Engineer: The site on this bacterial Bacteriocin-protection, YdeI or OmpD-Associated protein mixes charged, polar and greasy side chains across helices and loops. How does a minibinder satisfy them all?

The target is MNEPGLEQVRAAKADGRWDNANTASELNVPEDFLAALEDNPEAKRFFDTLNKSSRYVIAHELTNAKKTVTRKKRFNKFLNMLLRGAKP

The starting binder is HLSEEEKRRIKRALLRELEELKGDFDESFRDAFRAKGGSGRDLRLMRRYVRRMRRDVERTRRRMERVEPEEARRALTDFINRSVRLLLSFRAN

A model of the two together, with the target as the first chain:
């Protein structure tokens, strides 16, 4: 018998994302924003204190920006909010 | 192909996340209420938004229970998007 729970879960998710406890939804914080947090330790520390809904505000607004200009404005807004300890 | 047992496990995890998100959004609305100054007007407004979100949790739970895991995941994602929009609308008012 294989590792029944893990192998079945990976098979259930074509790309294996279900294996993580918090990957149930398709909405994720974009990788470029996460990279910016790594360059800004104070913002990263505050981001790590946020609950899922606050993280989803960032994910939603960046993912659903239709224009590049709008996305850039939201990106900078959220980063600055996190730098000053303001919840999104 | 997923076994029926695997499907049940996946849906239970999605439903658990829905319940956790309900709590997280409740907290976020309260945080936003305090940030607005906490007036009686703000309290009444917050209560209306939270009521909408909680009704949406119930509808989403029922849908997720009736559908296949992939559709349940999309329903959860749609709920998250709707709830974020409600929270942002409350903040703006």
């Amino acid at each position: 018998m294989n590792e029944p729970g893990l192998e079945q879960v990976r098979a259930a998710k074509a790309d294996g994302r279900w294996d993580n406890a918090n990957t149930a939804s398709e909405l994720n914080v974009p990788e470029d924003f996460l990279a910016a947090l790594e360059d800004n330790p104070e913002a990263k520390r505050f981001f790590d204190t946020l609950n899922k809904s606050s993280r989803y505000v960032i994910a939603h607004e960046l993912t659903n920006a239709k224009k590049t200009v709008t996305r850039k404005k939201r990106f900078n807004k959220f980063l600055n909010m996190l730098l000053r300890g303001a919840k999104p | 192909h997923l076994s029926e047992e695997e499907k049940r496990r996946i849906k239970r995890a999605l439903l658990r996340e829905l319940e956790e998100l309900k709590g997280d959004f409740d907290e976020s609305f309260r945080d936003a209420f305090r940030a607005k100054g906490g007036s009686g007007r703000d309290l009444r407004l917050m209560r209306r938004y939270v009521r909408r979100m909680r009704r949406d949790v119930e509808r989403t739970r029922r849908r997720m229970e009736r559908v296949e895991p992939e559709e349940a995941r999309r329903a959860l994602t749609d709920f998250i998007n709707r709830s974020v929009r409600l929270l942002l609308s409350f903040r703006a008012n």

Analyst: Its first helix lies along target Ala24 and Asn51 to Tyr56, while its third meets target Tyr56 to Glu61 and nearby loops. All structures and binding outcomes here are computer predictions, not measurements.

Engineer: Each step mutates the running best binder. What about glutamate in place of Arg34 and lysine in place of Arg91?

Analyst: That is a better predicted binder and becomes the running best. Lys91, on the third helix, keeps arginine's hydrogen bond to the target's Pro88 backbone, and position 34 has no lasting contact either way, so the contacts don't explain the gain.

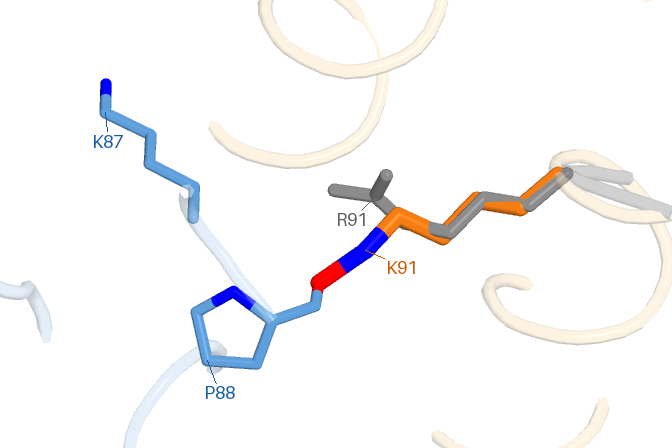
Lysine in place of Arg91 near target Lys87 and Pro88, with old side chains gray, new ones orange and target residues blue. In every panel, a dashed line is a polar contact in that particular model; the text follows the consensus of the predictions, so the two can differ.

Engineer: Tyrosine in place of Asp24, with asparagine in place of Arg85?

Analyst: The pair is predicted to bind far worse. On the first helix, Tyr24 loses aspartate's hydrogen bonds with target Asn51 and Lys52, and binder Glu17 loses its salt bridge to that lysine. Asn85 gains a bond to target His60, but the ring may be too bulky for its polar surroundings.

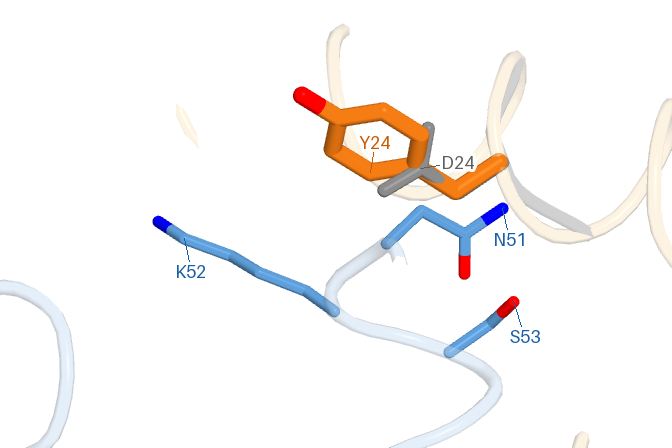
Tyrosine in place of Asp24 by target Asn51, Lys52 and Ser53, with the old binder overlaid on the new pose.

Engineer: Lysine in place of Glu20 and isoleucine in place of Phe25, both on the first helix?

Analyst: They are expected to hurt badly. The salt bridge to target Lys52 disappears, and isoleucine only grazes target Ser53, where phenylalanine rested. Charge repulsion or poorer packing could be responsible.

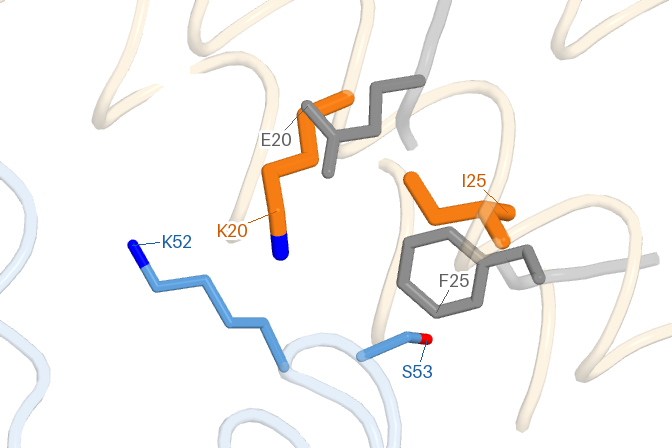
Isoleucine in place of Phe25 and lysine in place of Glu20, with target Lys52 and Ser53.

Engineer: Methionine in place of Leu14, leucine in place of Phe25 and alanine in place of Val84?

Analyst: This is a much poorer predicted binder. Met14 loses target Ala24, while Leu25 still meets target Ser53. On the third helix, Ala84 keeps target Val57 and His60 but no longer reaches Tyr56, perhaps leaving a hydrophobic gap.

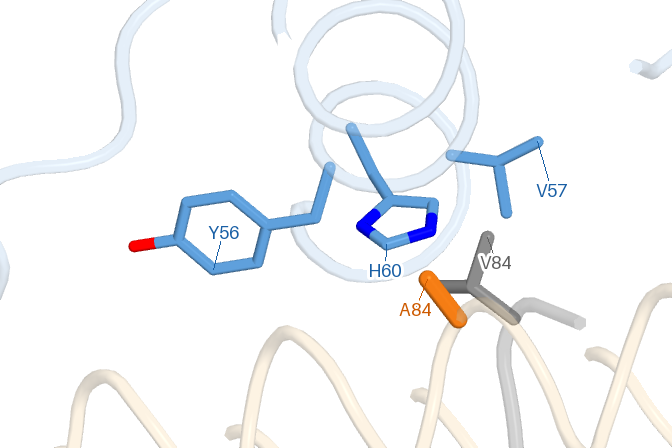
Alanine in place of Val84 beside target Tyr56, Val57 and His60.

Engineer: Glutamine in place of Glu20, histidine in place of Arg73 and serine in place of Asn81?

Analyst: Together they are predicted to diminish binding. The binder shifts, and salt bridges from position 20 to target Lys52 and from 73 to target Glu26 vanish. His73 leans on target Trp18 instead, and the shorter Ser81 hardly reaches target His60. The blame can't be divided.

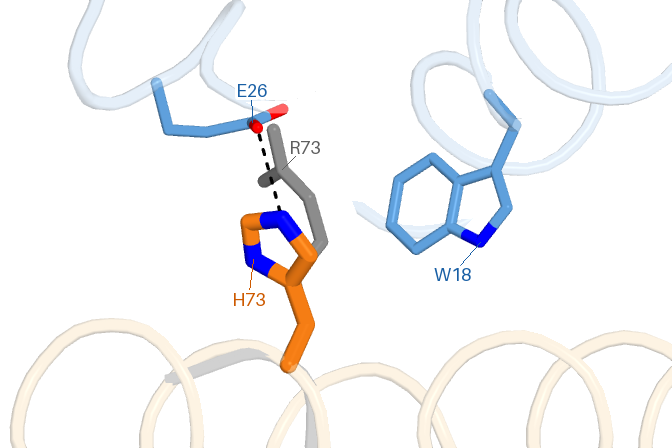
Histidine in place of Arg73 with target Trp18 and Glu26, the old binder overlaid on the new pose.

Engineer: Lysine in place of Asn81 and histidine in place of Val84?

Analyst: Predicted binding is far worse, and no reliable placement emerges, so the new contacts are unknown. Both original residues sit against target His60, where larger side chains may crowd the fit.

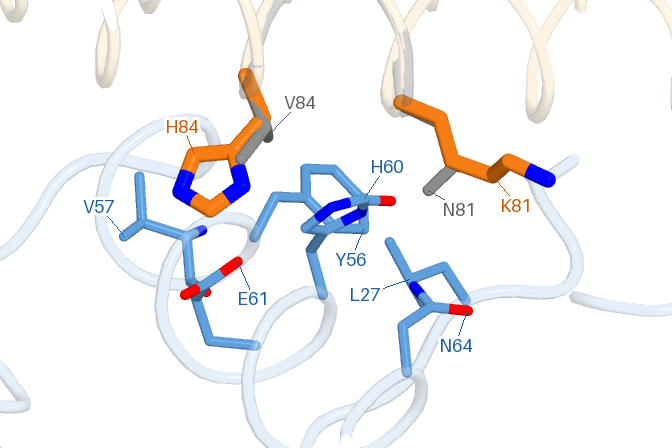
Histidine in place of Val84 and lysine in place of Asn81, overlaid on the earlier pose near target Tyr56, Val57 and His60.

Engineer: Asparagine in place of Ser28, histidine in place of Asn81 and arginine in place of Lys91?

Analyst: These are expected to hurt greatly. Yet Asn28, on the first helix, adds hydrogen bonds with target Asn51, Ser54 and Lys87 to the existing one with Ser53. His81 adds target Leu27, and Arg91 keeps its backbone bond. Binder Arg73 moves from target Ala24 to Thr23, but the contacts hardly explain the drop.

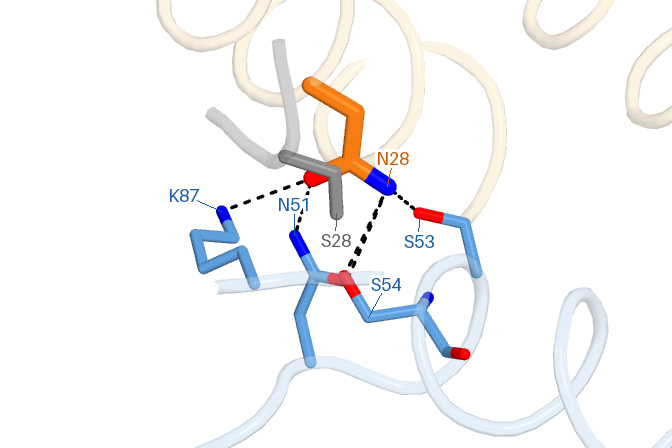
Asparagine in place of Ser28 among target Asn51, Ser53, Ser54 and Lys87.

Engineer: Serine in place of Glu20 and glutamate in place of Phe33?

Analyst: Predicted binding is about unchanged, so the running best stands. Position 33 stays off the interface, and Ser20 gives up the salt bridge to target Lys52. That bridge seems dispensable, perhaps because binder Glu17 pairs with the same lysine.

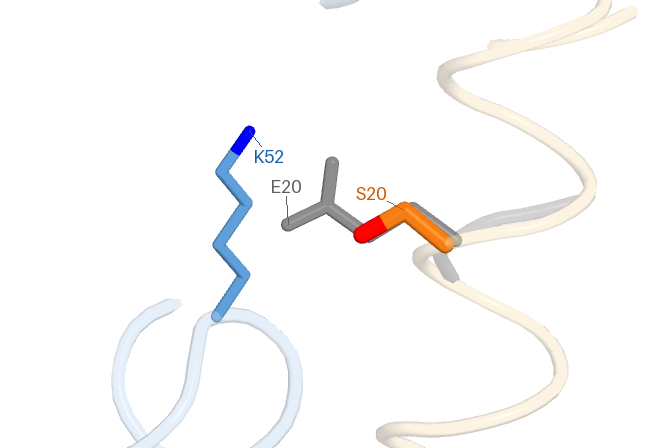
Serine in place of Glu20 near target Lys52.

Engineer: Proline in place of Glu4, asparagine in place of Asp42 and tyrosine in place of Leu87?

Analyst: This set is predicted to boost binding, and all three carry forward. On the third helix, leucine only brushed target Val57, whereas tyrosine rests against it and hydrogen-bonds to the target's Pro88 backbone. That reach plausibly helps, though the other mutations, both away from the interface, may contribute.

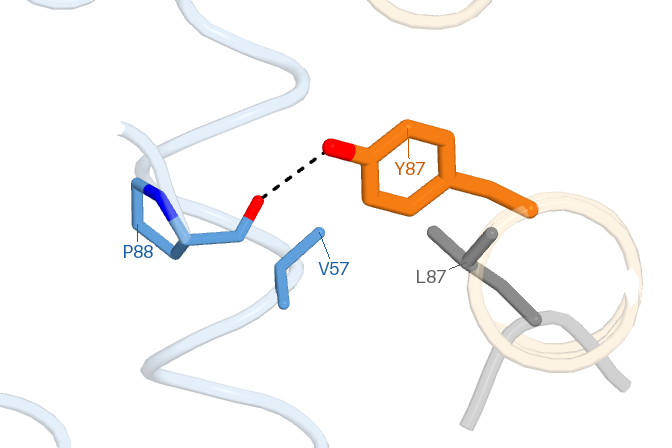
Tyrosine in place of Leu87 with target Val57 and Pro88.

Engineer: Lysine in place of Arg12 and tyrosine in place of Leu88?

Analyst: The result is a far poorer predicted binder. Position 12 has no stable contact, but Tyr88 trades target Glu61 for Val57 and Pro88. The binder shifts, and its Arg73 and Thr77 lose backbone bonds to target Ala24 and Glu26, suggesting that the ring displaces the third helix.

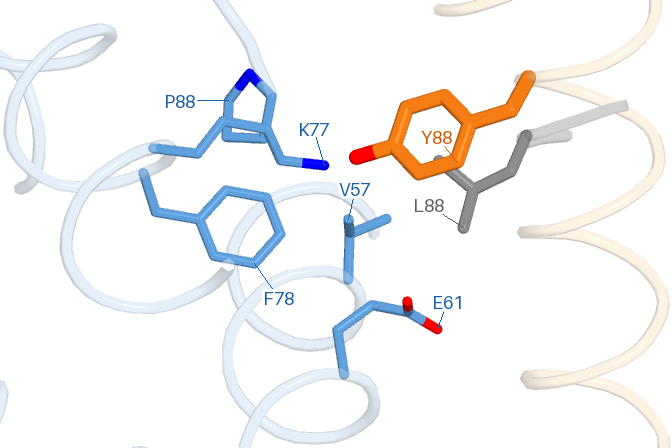
Tyrosine in place of Leu88 near target Val57, Glu61 and Pro88.

Engineer: Isoleucine in place of Thr77, glutamine in place of Asn81 and phenylalanine in place of Tyr87?

Analyst: They leave predicted binding roughly level and aren't kept. Bonds to the target's Glu26 and Pro88 backbones go with the hydroxyls, while Gln81 stays on target His60. In a shifted pose, binder Ile77 and Ile80 meet target Leu27, so hydrophobic contact may compensate.

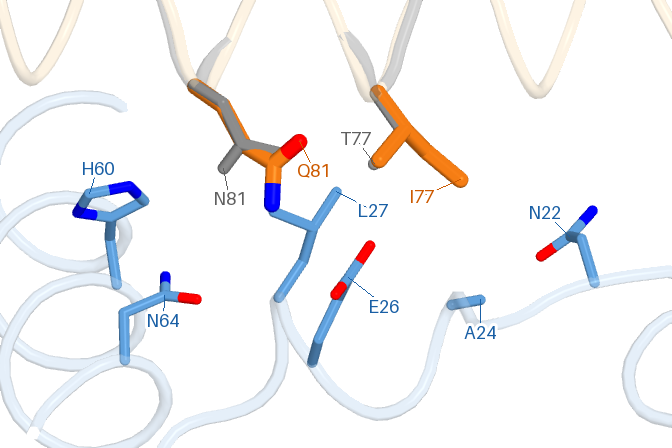
Isoleucine in place of Thr77 and glutamine in place of Asn81 near target Glu26, Leu27 and His60, the old binder overlaid on the new pose.

Engineer: Phenylalanine in place of Leu14, tyrosine in place of Phe25 and glycine in place of Lys91?

Analyst: This variant is predicted to bind much worse. Tyr25 still meets target Ser53, but Phe14 leaves target Ala24 and Gly91 lets go of target Pro88. The binder moves, perhaps because it loses holds at both ends.

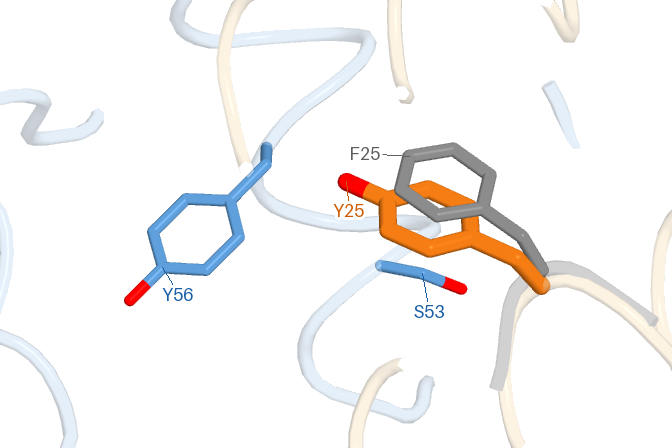
Tyrosine in place of Phe25 beside target Ser53 and Tyr56.

Engineer: Methionine in place of Glu17 and glutamine in place of Phe25?

Analyst: They are predicted to diminish binding sharply, leaving no trustworthy pose. Methionine cannot reproduce the salt bridge to target Lys52, and glutamine replaces a greasy ring beside target Ser53 with a polar group. Either might matter.

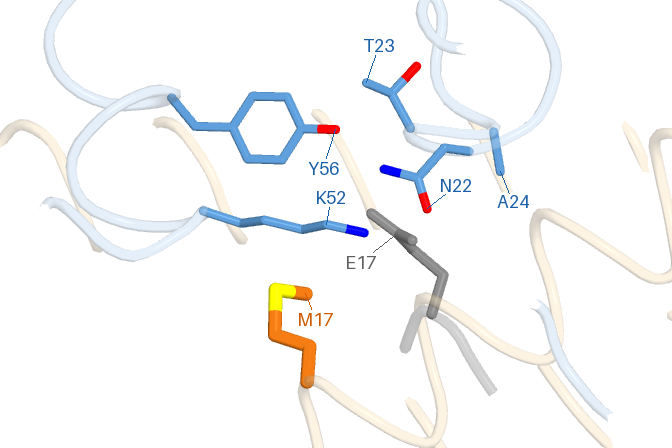
Methionine in place of Glu17, overlaid on the earlier pose near target Ala24, Lys52 and Tyr56.

Engineer: Aspartate in place of Ser28 and glutamine in place of Asn93?

Analyst: That is expected to help, and it becomes the running best. Asp28 keeps the hydrogen bond to target Ser53, adds one to Asn51 and forms a salt bridge with Lys87. The terminal residue 93 stays clear of the target, so the new charge pair is the likelier, though unproven, cause.

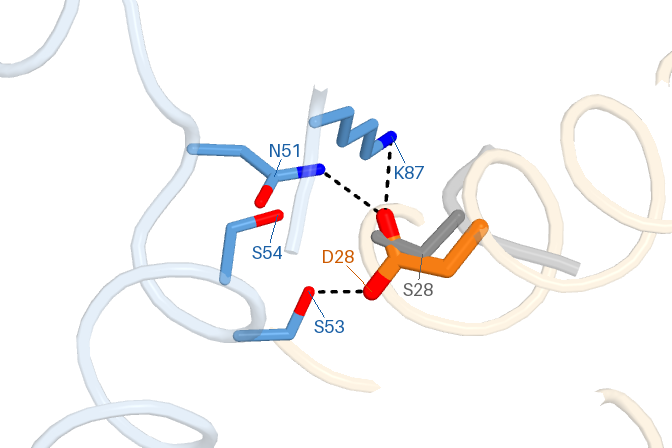
Aspartate in place of Ser28 among target Asn51, Ser53, Ser54 and Lys87.

Engineer: Arginine in place of Leu14, tyrosine in place of Glu17 and leucine in place of Phe25?

Analyst: Predicted binding holds about steady, so nothing carries forward. Arg14 leaves target Ala24 for Trp18 and Asn22. Tyr17 loses the salt bridge but still touches target Lys52 and bonds to Tyr56, while Leu25 keeps target Ser53. New contacts may offset the losses.

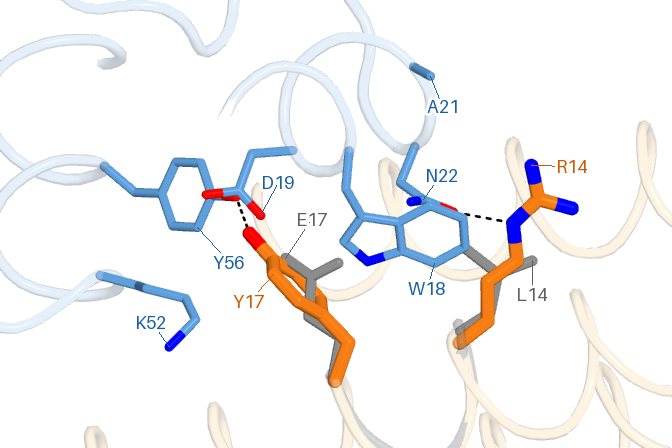
Tyrosine in place of Glu17 and arginine in place of Leu14 near target Trp18, Asn22, Lys52 and Tyr56, the old binder overlaid on the new pose.

Engineer: Glutamate in place of Asp28, glutamine in place of Asp31 and alanine in place of Leu88?

Analyst: The combination is predicted to bind far worse. Glu28 still pairs with target Lys87 but swaps Asn51 for Ser54. Gln31 forfeits its own bridge to that lysine, and Ala88 loses target Val57 and Glu61. Both lost charge and lost bulk could contribute.

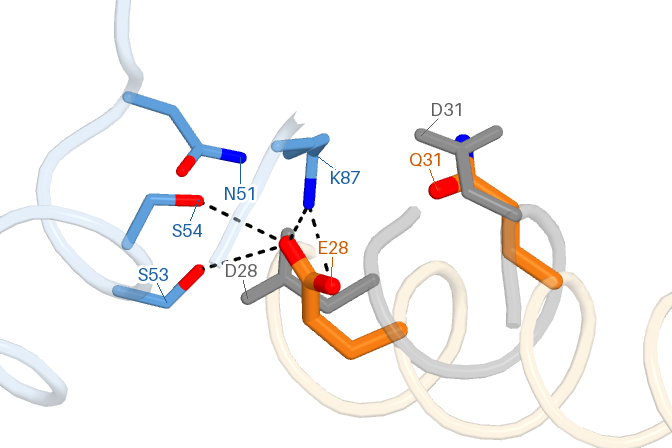
Glutamate in place of Asp28 and glutamine in place of Asp31 near target Asn51, Ser53, Ser54 and Lys87.

Engineer: Methionine in place of Glu27 and asparagine in place of Asp28?

Analyst: That is a poorer predicted binder. Met27 cannot keep glutamate's hydrogen bond to target Asn51. Asn28 bonds to target Asn51, Ser53 and Ser54 but loses the Lys87 bridge, hinting that charge matters more here than extra hydrogen bonds.

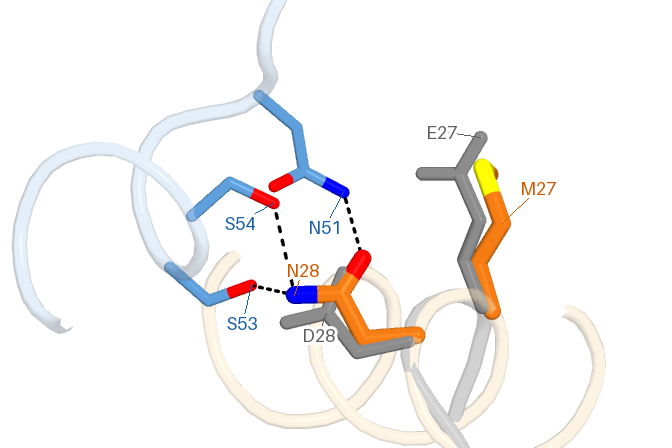
Asparagine in place of Asp28 and methionine in place of Glu27 near target Asn51, Ser53 and Ser54, the old binder overlaid on the new pose.

Engineer: Which design is best overall?

Analyst: The one carrying Pro4, Asp28, Glu34, Asn42, Tyr87, Lys91 and Gln93. It is a far better predicted binder than the start, with a confidently modelled interface.

Its sequence is HLSPEEKRRIKRALLRELEELKGDFDEDFRDAFEAKGGSGRNLRLMRRYVRRMRRDVERTRRRMERVEPEEARRALTDFINRSVRLYLSFKAQ

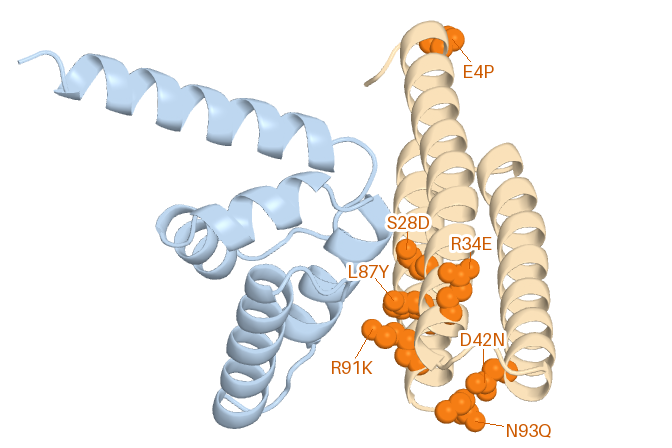
The final complex, with the target pale blue, the binder pale orange and side chains that differ from the start as orange spheres.

Engineer: So what does this target want?

Analyst: The predictions favor short acids at binder positions 28 and 31 facing target Lys87, with Asp24 and Glu27 along the target's Asn51 to Ser53 stretch. They favor hydrophobic Leu21, Ile80, Val84 and Leu88 over the target's Tyr56 to Glu61 helix, with Tyr87 and Lys91 reaching its Pro88 backbone.

Binder position 17 seems to suit a residue that can hydrogen-bond to target Tyr56, 25 a hydrocarbon side chain and 81 an amide, while the acid at 20 looks optional. Since mutations came in groups, the cautions are tentative: avoid a large ring at 24, shrinking or enlarging 84 and 88, and removing the acids facing target Lys87.